# A helical minibinder against a Cupriavidus DUF2796 protein

The starting design is a 64-residue minibinder whose first helix lies across the strands of a DUF2796 domain-containing protein from Cupriavidus.

Target: MYSLLPRLLSAIALVATTLAGHAHAAEPHVHGQATLDVAVEGPVLSIALASPLDNVFGFERLPRTDAERAKVRQATATLRDGAALFRPSPEADCRLEAAQVHFGKLHHGLTGEGEAPHGQPQAGHQHADLDADYRFRCARPEALRSLEVRVFRLFPGVSRIAAQLAAETRQSGATLTPAQPRLRW

Starting binder: SRRERIDRILAIVRFPLIYARRLRRSLKRSGDPRDEELIRILQPLEPMLKQMIAYLQRRYAAAQ

Predicted starting complex, target first:
């Protein structure tokens, strides 16, 4: 794993010089859809979830009512509970070490954390997204074979997750749904 | 086998995509204007890697 950074930098540099000028938005913003990037490196299982805020709150603005504020608090607590959202192979004996949830431009207004914005949101860019990073440490990483995703049960607004897994000698890619919520490798 | 070779190539391609996304999101969260050039460099890389993965997945499905 320690050699991945040089390989990544070399591949990026070579490809970037030939394809300059294809600047597009890197993350699609489609309500009901989210992405899940899973990486296994030694004993560490890293999970990155990205989603429109609408999928977890039902809106993409600051809350206006007490009901909306309560929804934000509950969703934030659920998103921070990575062990409730993700169940790796039980035989691998994984424990959550870290969870970080960021609500993009709305983060400070939603949580009170981070730097306060210097004004109102910019015109023409009304989308609001979250990204969350989770790190598990597994006592037996060689037993990692699957990840059960419980996001659909806890956030019914998520209907599809474009998921991928990269590991040293394994890979996987699948569209997960409530009926098929497990990524296997 | 051909499928095993395609699987190894897919693993190699998925790592840079995962790390490019992670880096871009981290740079956007920090908001440091000195990182805007890195964000611009990373943006076109993601769709290229996704195209490579989609192509390799089609070859995997067609193998055998």
């Amino acid at each position: 794993m320690y050699s991945l950074l040089p390989r990544l930098l070399s591949a990026i540099a070579l490809v970037a010089t030939t394809l300059a000028g294809h600047a597009h938005a890197a993350e699609p913003h489609v309500h009901g859809q989210a992405t899940l990037d899973v990486a296994v490196e030694g004993p560490v299982l890293s999970i990155a979830l990205a989603s429109p805020l609408d999928n977890v709150f039902g809106f993409e603005r600051l809350p206006r009512t007490d009901a909306e504020r309560a929804k934000v608090r509950q969703a934030t607590a659920t998103l921070r509970d990575g062990a409730a959202l993700f169940r790796p192979s039980p035989e691998a004996d994984c424990r959550l070490e870290a969870a970080q949830v960021h609500f993009g431009k709305l983060h400070h207004g939603l949580t009170g954390e981070g730097e306060a914005p210097h004004g109102q949101p910019q015109a023409g860019h009304q989308h609001a997204d979250l990204d969350a990073d989770y790190r598990f440490r597994c006592a037996r990483p060689e037993a990692l074979r699957s990840l059960e995703v419980r996001v659909f049960r806890l956030f019914p607004g998520v209907s599809r997750i474009a998921a991928q897994l990269a590991a040293e000698t394994r890979q996987s890619g699948a569209t997960l749904t409530p009926a098929q919520p497990r990524l296997r490798w | 086998s051909r499928r095993e070779r395609i699987d190894r190539i897919l693993a190699i391609v998925r790592f840079p995509l995962i790390y490019a996304r992670r880096l871009r999101r981290s740079l956007k969260r920090s908001g440091d204007p000195r990182d805007e050039e890195l964000i611009r460099i990373l943006q076109p890389l993601e769709p290229m890697l996704k195209q490579m993965i989609a192509y390799l997945q089609r070859r995997y499905a067609a193998a055998q």

At one end, binder Asp7, Leu10 and Arg14 gather around target Gln171, with Arg14 also hydrogen-bonding to Gln164. Midway, binder Phe15 rests against target Glu41, Ala166 and Ala167, Tyr19 hydrogen-bonds to Glu41, and Ile18 covers Asp37 and Gln164. Further along, binder Arg21, Arg25 and Arg29 face target Asp37, Asp131 and Asp133.

The structures are models, so every effect on binding is a prediction. Each mutant is compared with the template, the best design so far.

## The target's 167–170 loop and flanking strands

Phe15Ile with Arg25Lys is predicted to weaken binding greatly. The mutant has no reliable placement, so its contacts are unknown. Losing the ring against target Glu41, Ala166 and Ala167 may matter, as may changing the side chain beside Asp131.

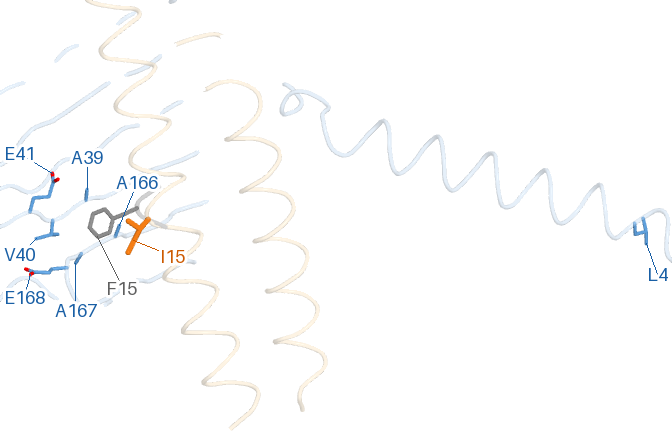
Phe15Ile near target Glu41, Ala166 and Ala167, with the old side chain gray, the new one orange and target residues blue. The close-ups each come from a single predicted structure, whose polar contacts are dashed; the discussion ignores those that don't recur across predictions.

With Ile9Lys, Ala11Leu, Phe15Arg and Leu49Ala, the modelled interface improves, and this mutant becomes the template. Where Ala11 only grazed the target, leucine packs against Ala166, Thr169, Arg170 and Gln171. Arg15 still touches Ala166 and hydrogen-bonds to the backbone of Ala167 and Glu168, which phenylalanine's ring cannot do. The binder shifts, and its Arg22 pairs with target Glu41. Positions 9 and 49 make no lasting contact, so 11 and 15 are the likelier contributors.

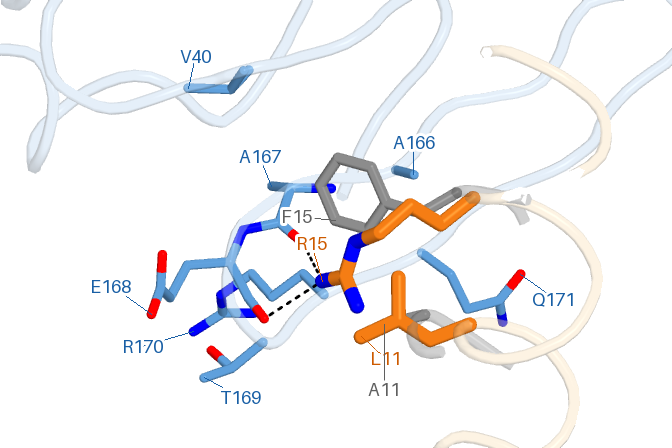
Phe15Arg and Ala11Leu beside target Ala166 through Gln171.

Arg14Tyr, Ala20Val, Leu45Lys and Ala49Thr together are expected to hurt badly, and no convincing pose emerges. Only Arg14 had steady contacts, hydrogen-bonding to target Gln164, Gln171 and the Ser172 backbone. A rigid phenol probably cannot reproduce that network, though the other mutations could disturb the fold.

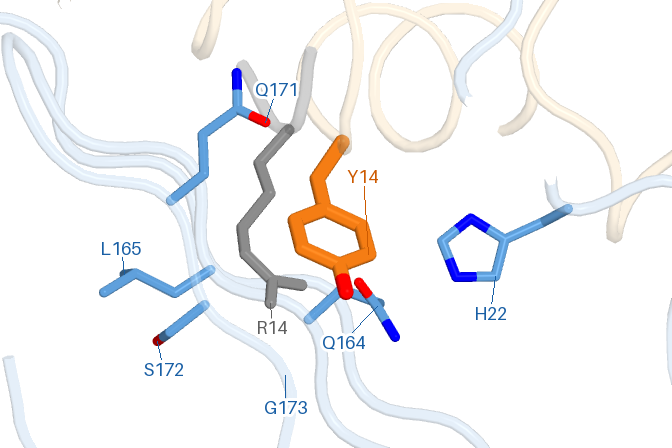
Arg14Tyr near target Gln164, Gln171 and Ser172.

The Leu11Met, Ile53Leu mutant is far inferior by the score. Methionine keeps target Thr169, Arg170 and Gln171 but loses Ala166 as the pose shifts, while position 53 still just brushes Gln164. Branched leucine may fit better, but these modest changes hardly explain so large a drop.

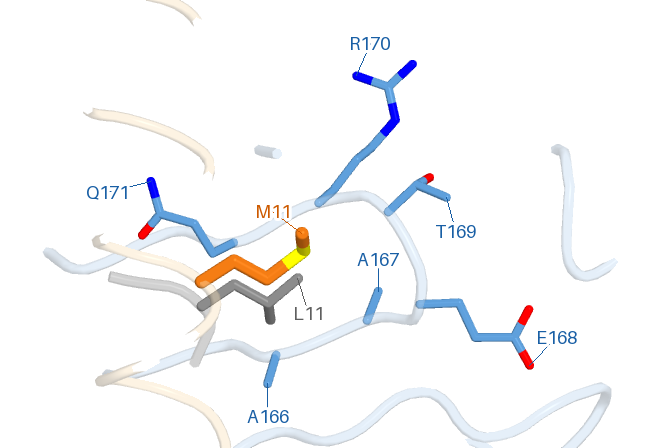
Leu11Met against target Ala166, Thr169, Arg170 and Gln171.

## The aspartate patch and the glutamine pair

Arg15Thr plus Arg25Lys is predicted to weaken binding. Threonine scarcely reaches target Ala166 and loses the backbone hydrogen bonds to Ala167 and Glu168, presumably because it is too short. Lys25 trades salt bridges with target Glu27 and Asp131 for one with Asp133, so position 15 looks the costlier change.

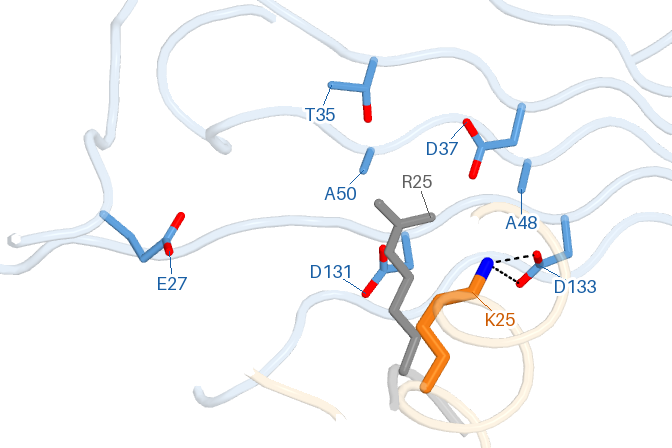
Arg25Lys among target Glu27, Asp131 and Asp133.

The modelled interface deteriorates sharply with Arg14Gln and Arg25Thr, leaving no trustworthy pose. Both remove a long, positive side chain, one from target Gln164 and Gln171, the other from Glu27 and Asp131. Either loss could be responsible.

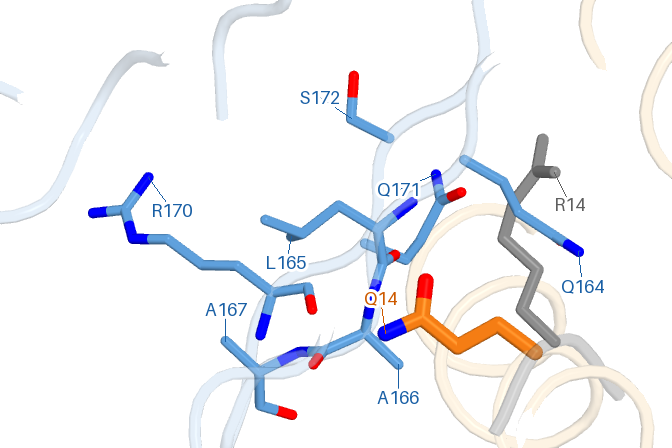
Arg14Gln near target Gln164, Gln171 and Ser172, with the mutant laid onto the template's pose.

Pairing Arg14Gln with Pro16Asp is also expected to hurt severely, again without a settled placement. Binder Pro16 had no steady contact, so suspicion falls on position 14, where glutamine offers less reach and fewer hydrogen-bond donors than arginine. The added negative charge could contribute too.

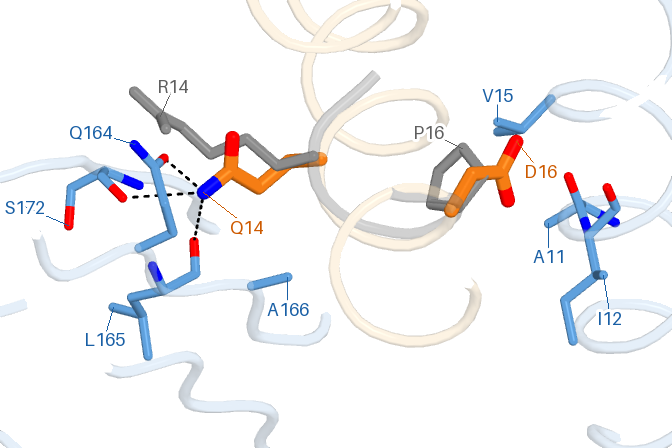
Arg14Gln and Pro16Asp, with target Val15, Gln164 and Ser172 among the residues drawn.

Arg14Tyr with Pro44Asn is much inferior by the score, and its position is uncertain. Pro44, in the binder's second helix, had rested on target Ala20. Tyrosine at 14 has now fared poorly with different partners, which points toward the loss of arginine's hydrogen bonds.

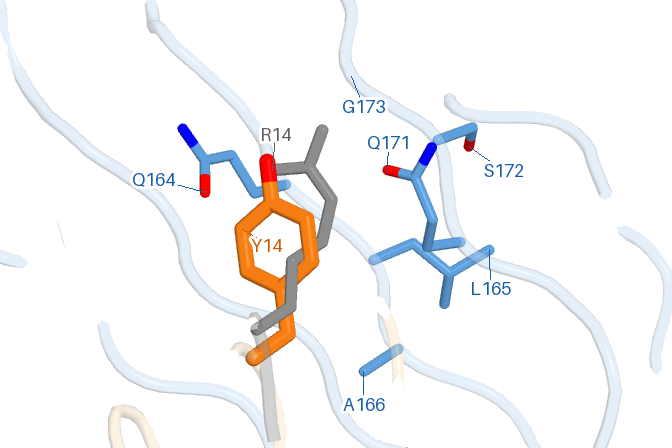
Arg14Tyr beside target Gln164, Gln171 and Ser172.

Arg25Lys with Pro44Gly leaves predicted binding about the same, and the template stays. Lys25 packs on target Asp131 and pairs with Asp133, while Gly44 gives up target Ala20. Both changes seem tolerable, which suggests that position 15 drove the earlier declines involving Arg25Lys.

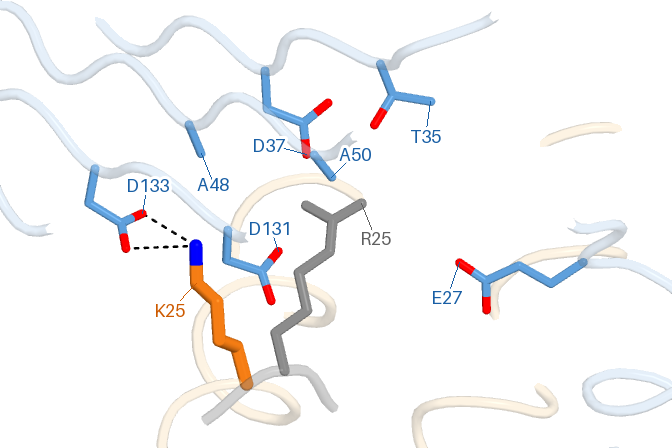
Arg25Lys near target Glu27, Asp131 and Asp133.

Arg29Gln and Gln43Tyr are together neutral by the score and are not carried forward. Gln29 stays against target His102 but loses the Asp133 salt bridge and the hydrogen bond to the Asp131 backbone. Position 43 loses a glancing contact with target residues 24–26. In the shifted pose binder Arg25 picks up Asp133, perhaps compensating.

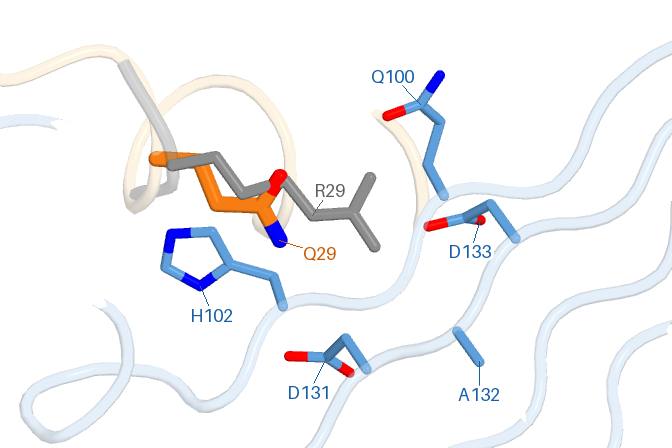
Arg29Gln beside target His102, Asp131 and Asp133.

## Around Gln171 and along the first helix

Asp7Asn with Pro16Ile is predicted to strengthen binding, giving a new template. Asn7 keeps the hydrogen bond to target Gln171, Ile16 has no steady contact, and binder Arg25 gains a salt bridge to Asp133 as the pose adjusts. The mutated residues' contacts do not explain the gain. Removing a mid-helix proline may steady the helix, and shedding a negative charge may suit this acidic face.

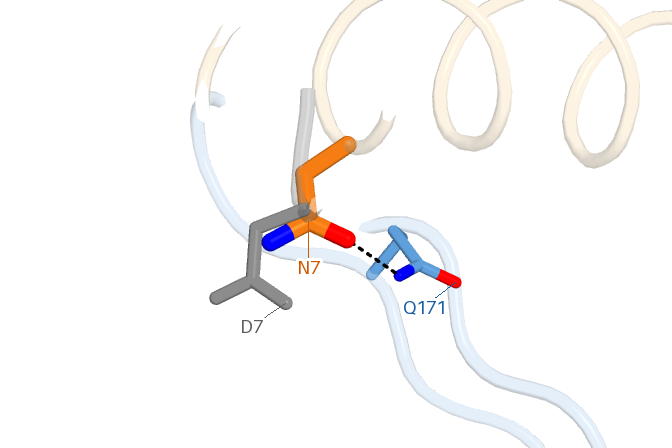
Asp7Asn beside target Gln171.

With Leu11His and Arg14Lys, the modelled interface deteriorates markedly. His11 leaves target Ala166, Thr169 and Gln171 for Ala167 and Glu168. Lys14 keeps the Ser172 backbone hydrogen bond but loses Gln164 and Gln171. The binder shifts: Asn7 releases Gln171, and Arg15 exchanges its backbone bonds for a Glu41 salt bridge. Positive charge alone at 14 seems not to preserve the network, though histidine may share the blame.

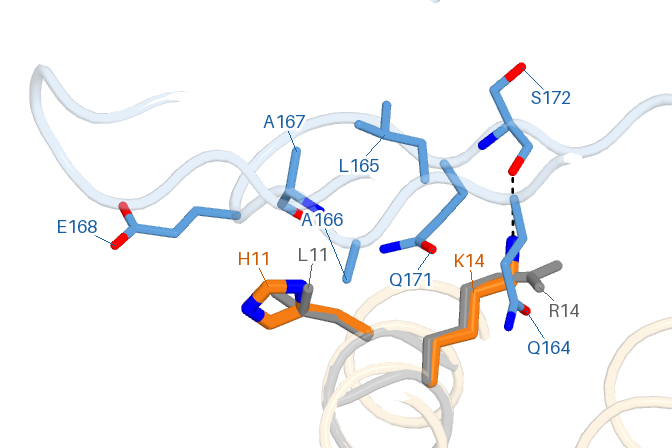
Arg14Lys and Leu11His near target Gln164, Ala167, Glu168 and Gln171, with the template laid onto the new pose.

Leu11Gln, Leu17Tyr, Tyr19Phe and Ile53Leu are expected to hurt greatly, and yield no dependable pose. Glutamine makes the packing residue at 11 polar, and phenylalanine lacks the hydroxyl that bonded to target Glu41. Positions 17 and 53 had only skimmed Gln164. The individual effects cannot be separated.

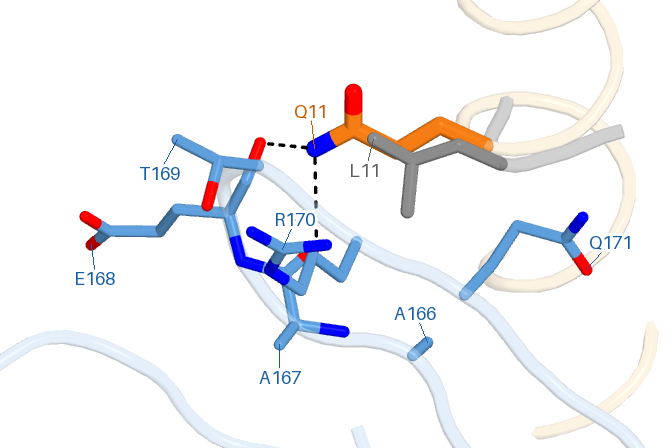
Leu11Gln beside target Ala166, Thr169 and Gln171.

Combining Leu11Phe, Arg14Tyr, Arg22Leu and Arg25Glu is predicted to weaken binding drastically. The binder lies differently altogether, with Phe11 near target Gln100 and Tyr134, Tyr14 on Val44, Ser46 and Arg135, Leu22 on Gln164 and Ala166, and Glu25 on Gln171. The original salt bridges from 22 and 25 are gone, and glutamate would likely be repelled by the aspartates that arginine faced.

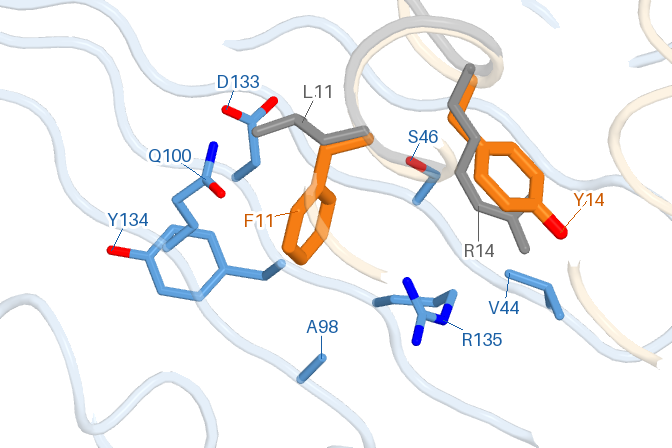
Leu11Phe and Arg14Tyr near target Val44, Gln100, Tyr134 and Arg135, with the template laid onto the new pose.

Arg14Gln with Ile18Val is far inferior by the score, with no credible placement. Valine shortens the side chain that covered target Asp37 and Gln164, but the recurring loss of Arg14 is the stronger suspect.

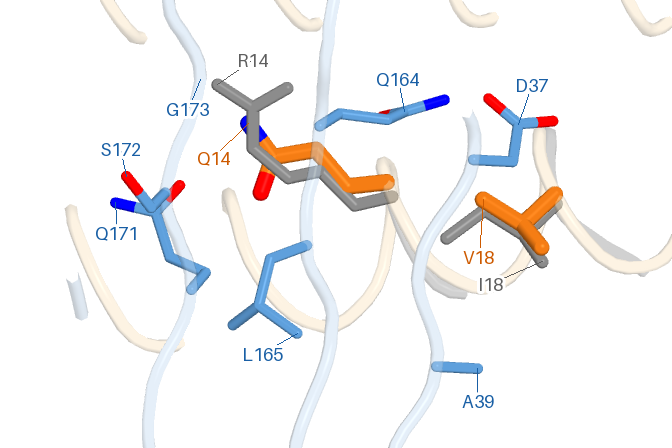
Arg14Gln and Ile18Val near target Asp37, Gln164 and Gln171, with the mutant laid onto the template's pose.

## The whole interface

The best design carries Asp7Asn, Ile9Lys, Ala11Leu, Phe15Arg, Pro16Ile and Leu49Ala. It is far superior to the start by the score, and its interface is predicted with confidence.

Final binder: SRRERINRKLLIVRRILIYARRLRRSLKRSGDPRDEELIRILQPLEPMAKQMIAYLQRRYAAAQ

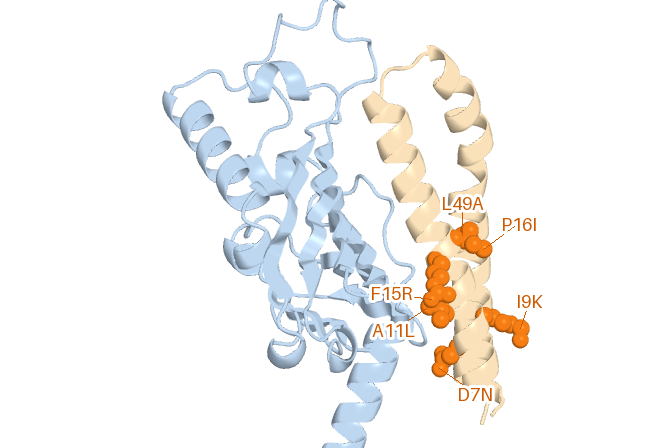
The final complex, with the target pale blue, the binder pale orange and side chains that differ from the start as orange spheres.

The predictions favor an arginine-rich helix gripping the target's loop and neighboring strands. Binder position 14 appears to need arginine to link target Gln164, Gln171 and Ser172: every mutant replacing it fares far worse, although none changes it alone. Leucine suits 11, against Ala166, Thr169 and Gln171, and arginine suits 15, reaching the loop backbone. Asn7 and Leu10 support the Gln171 contact, and the best design has no proline at 16.

Further along, the models retain Ile18 over target Asp37 and Gln164, Tyr19 bonded to Glu41, and arginines at 21, 22, 25 and 29 facing Asp37, Glu41 and Asp133. Lysine at 25 or glutamine at 29 seems tolerable. The changes to avoid, judging from combined mutations, are replacing Arg14, putting methionine, polar or aromatic residues at 11, shortening 15, and stripping positive charge from 22 and 25.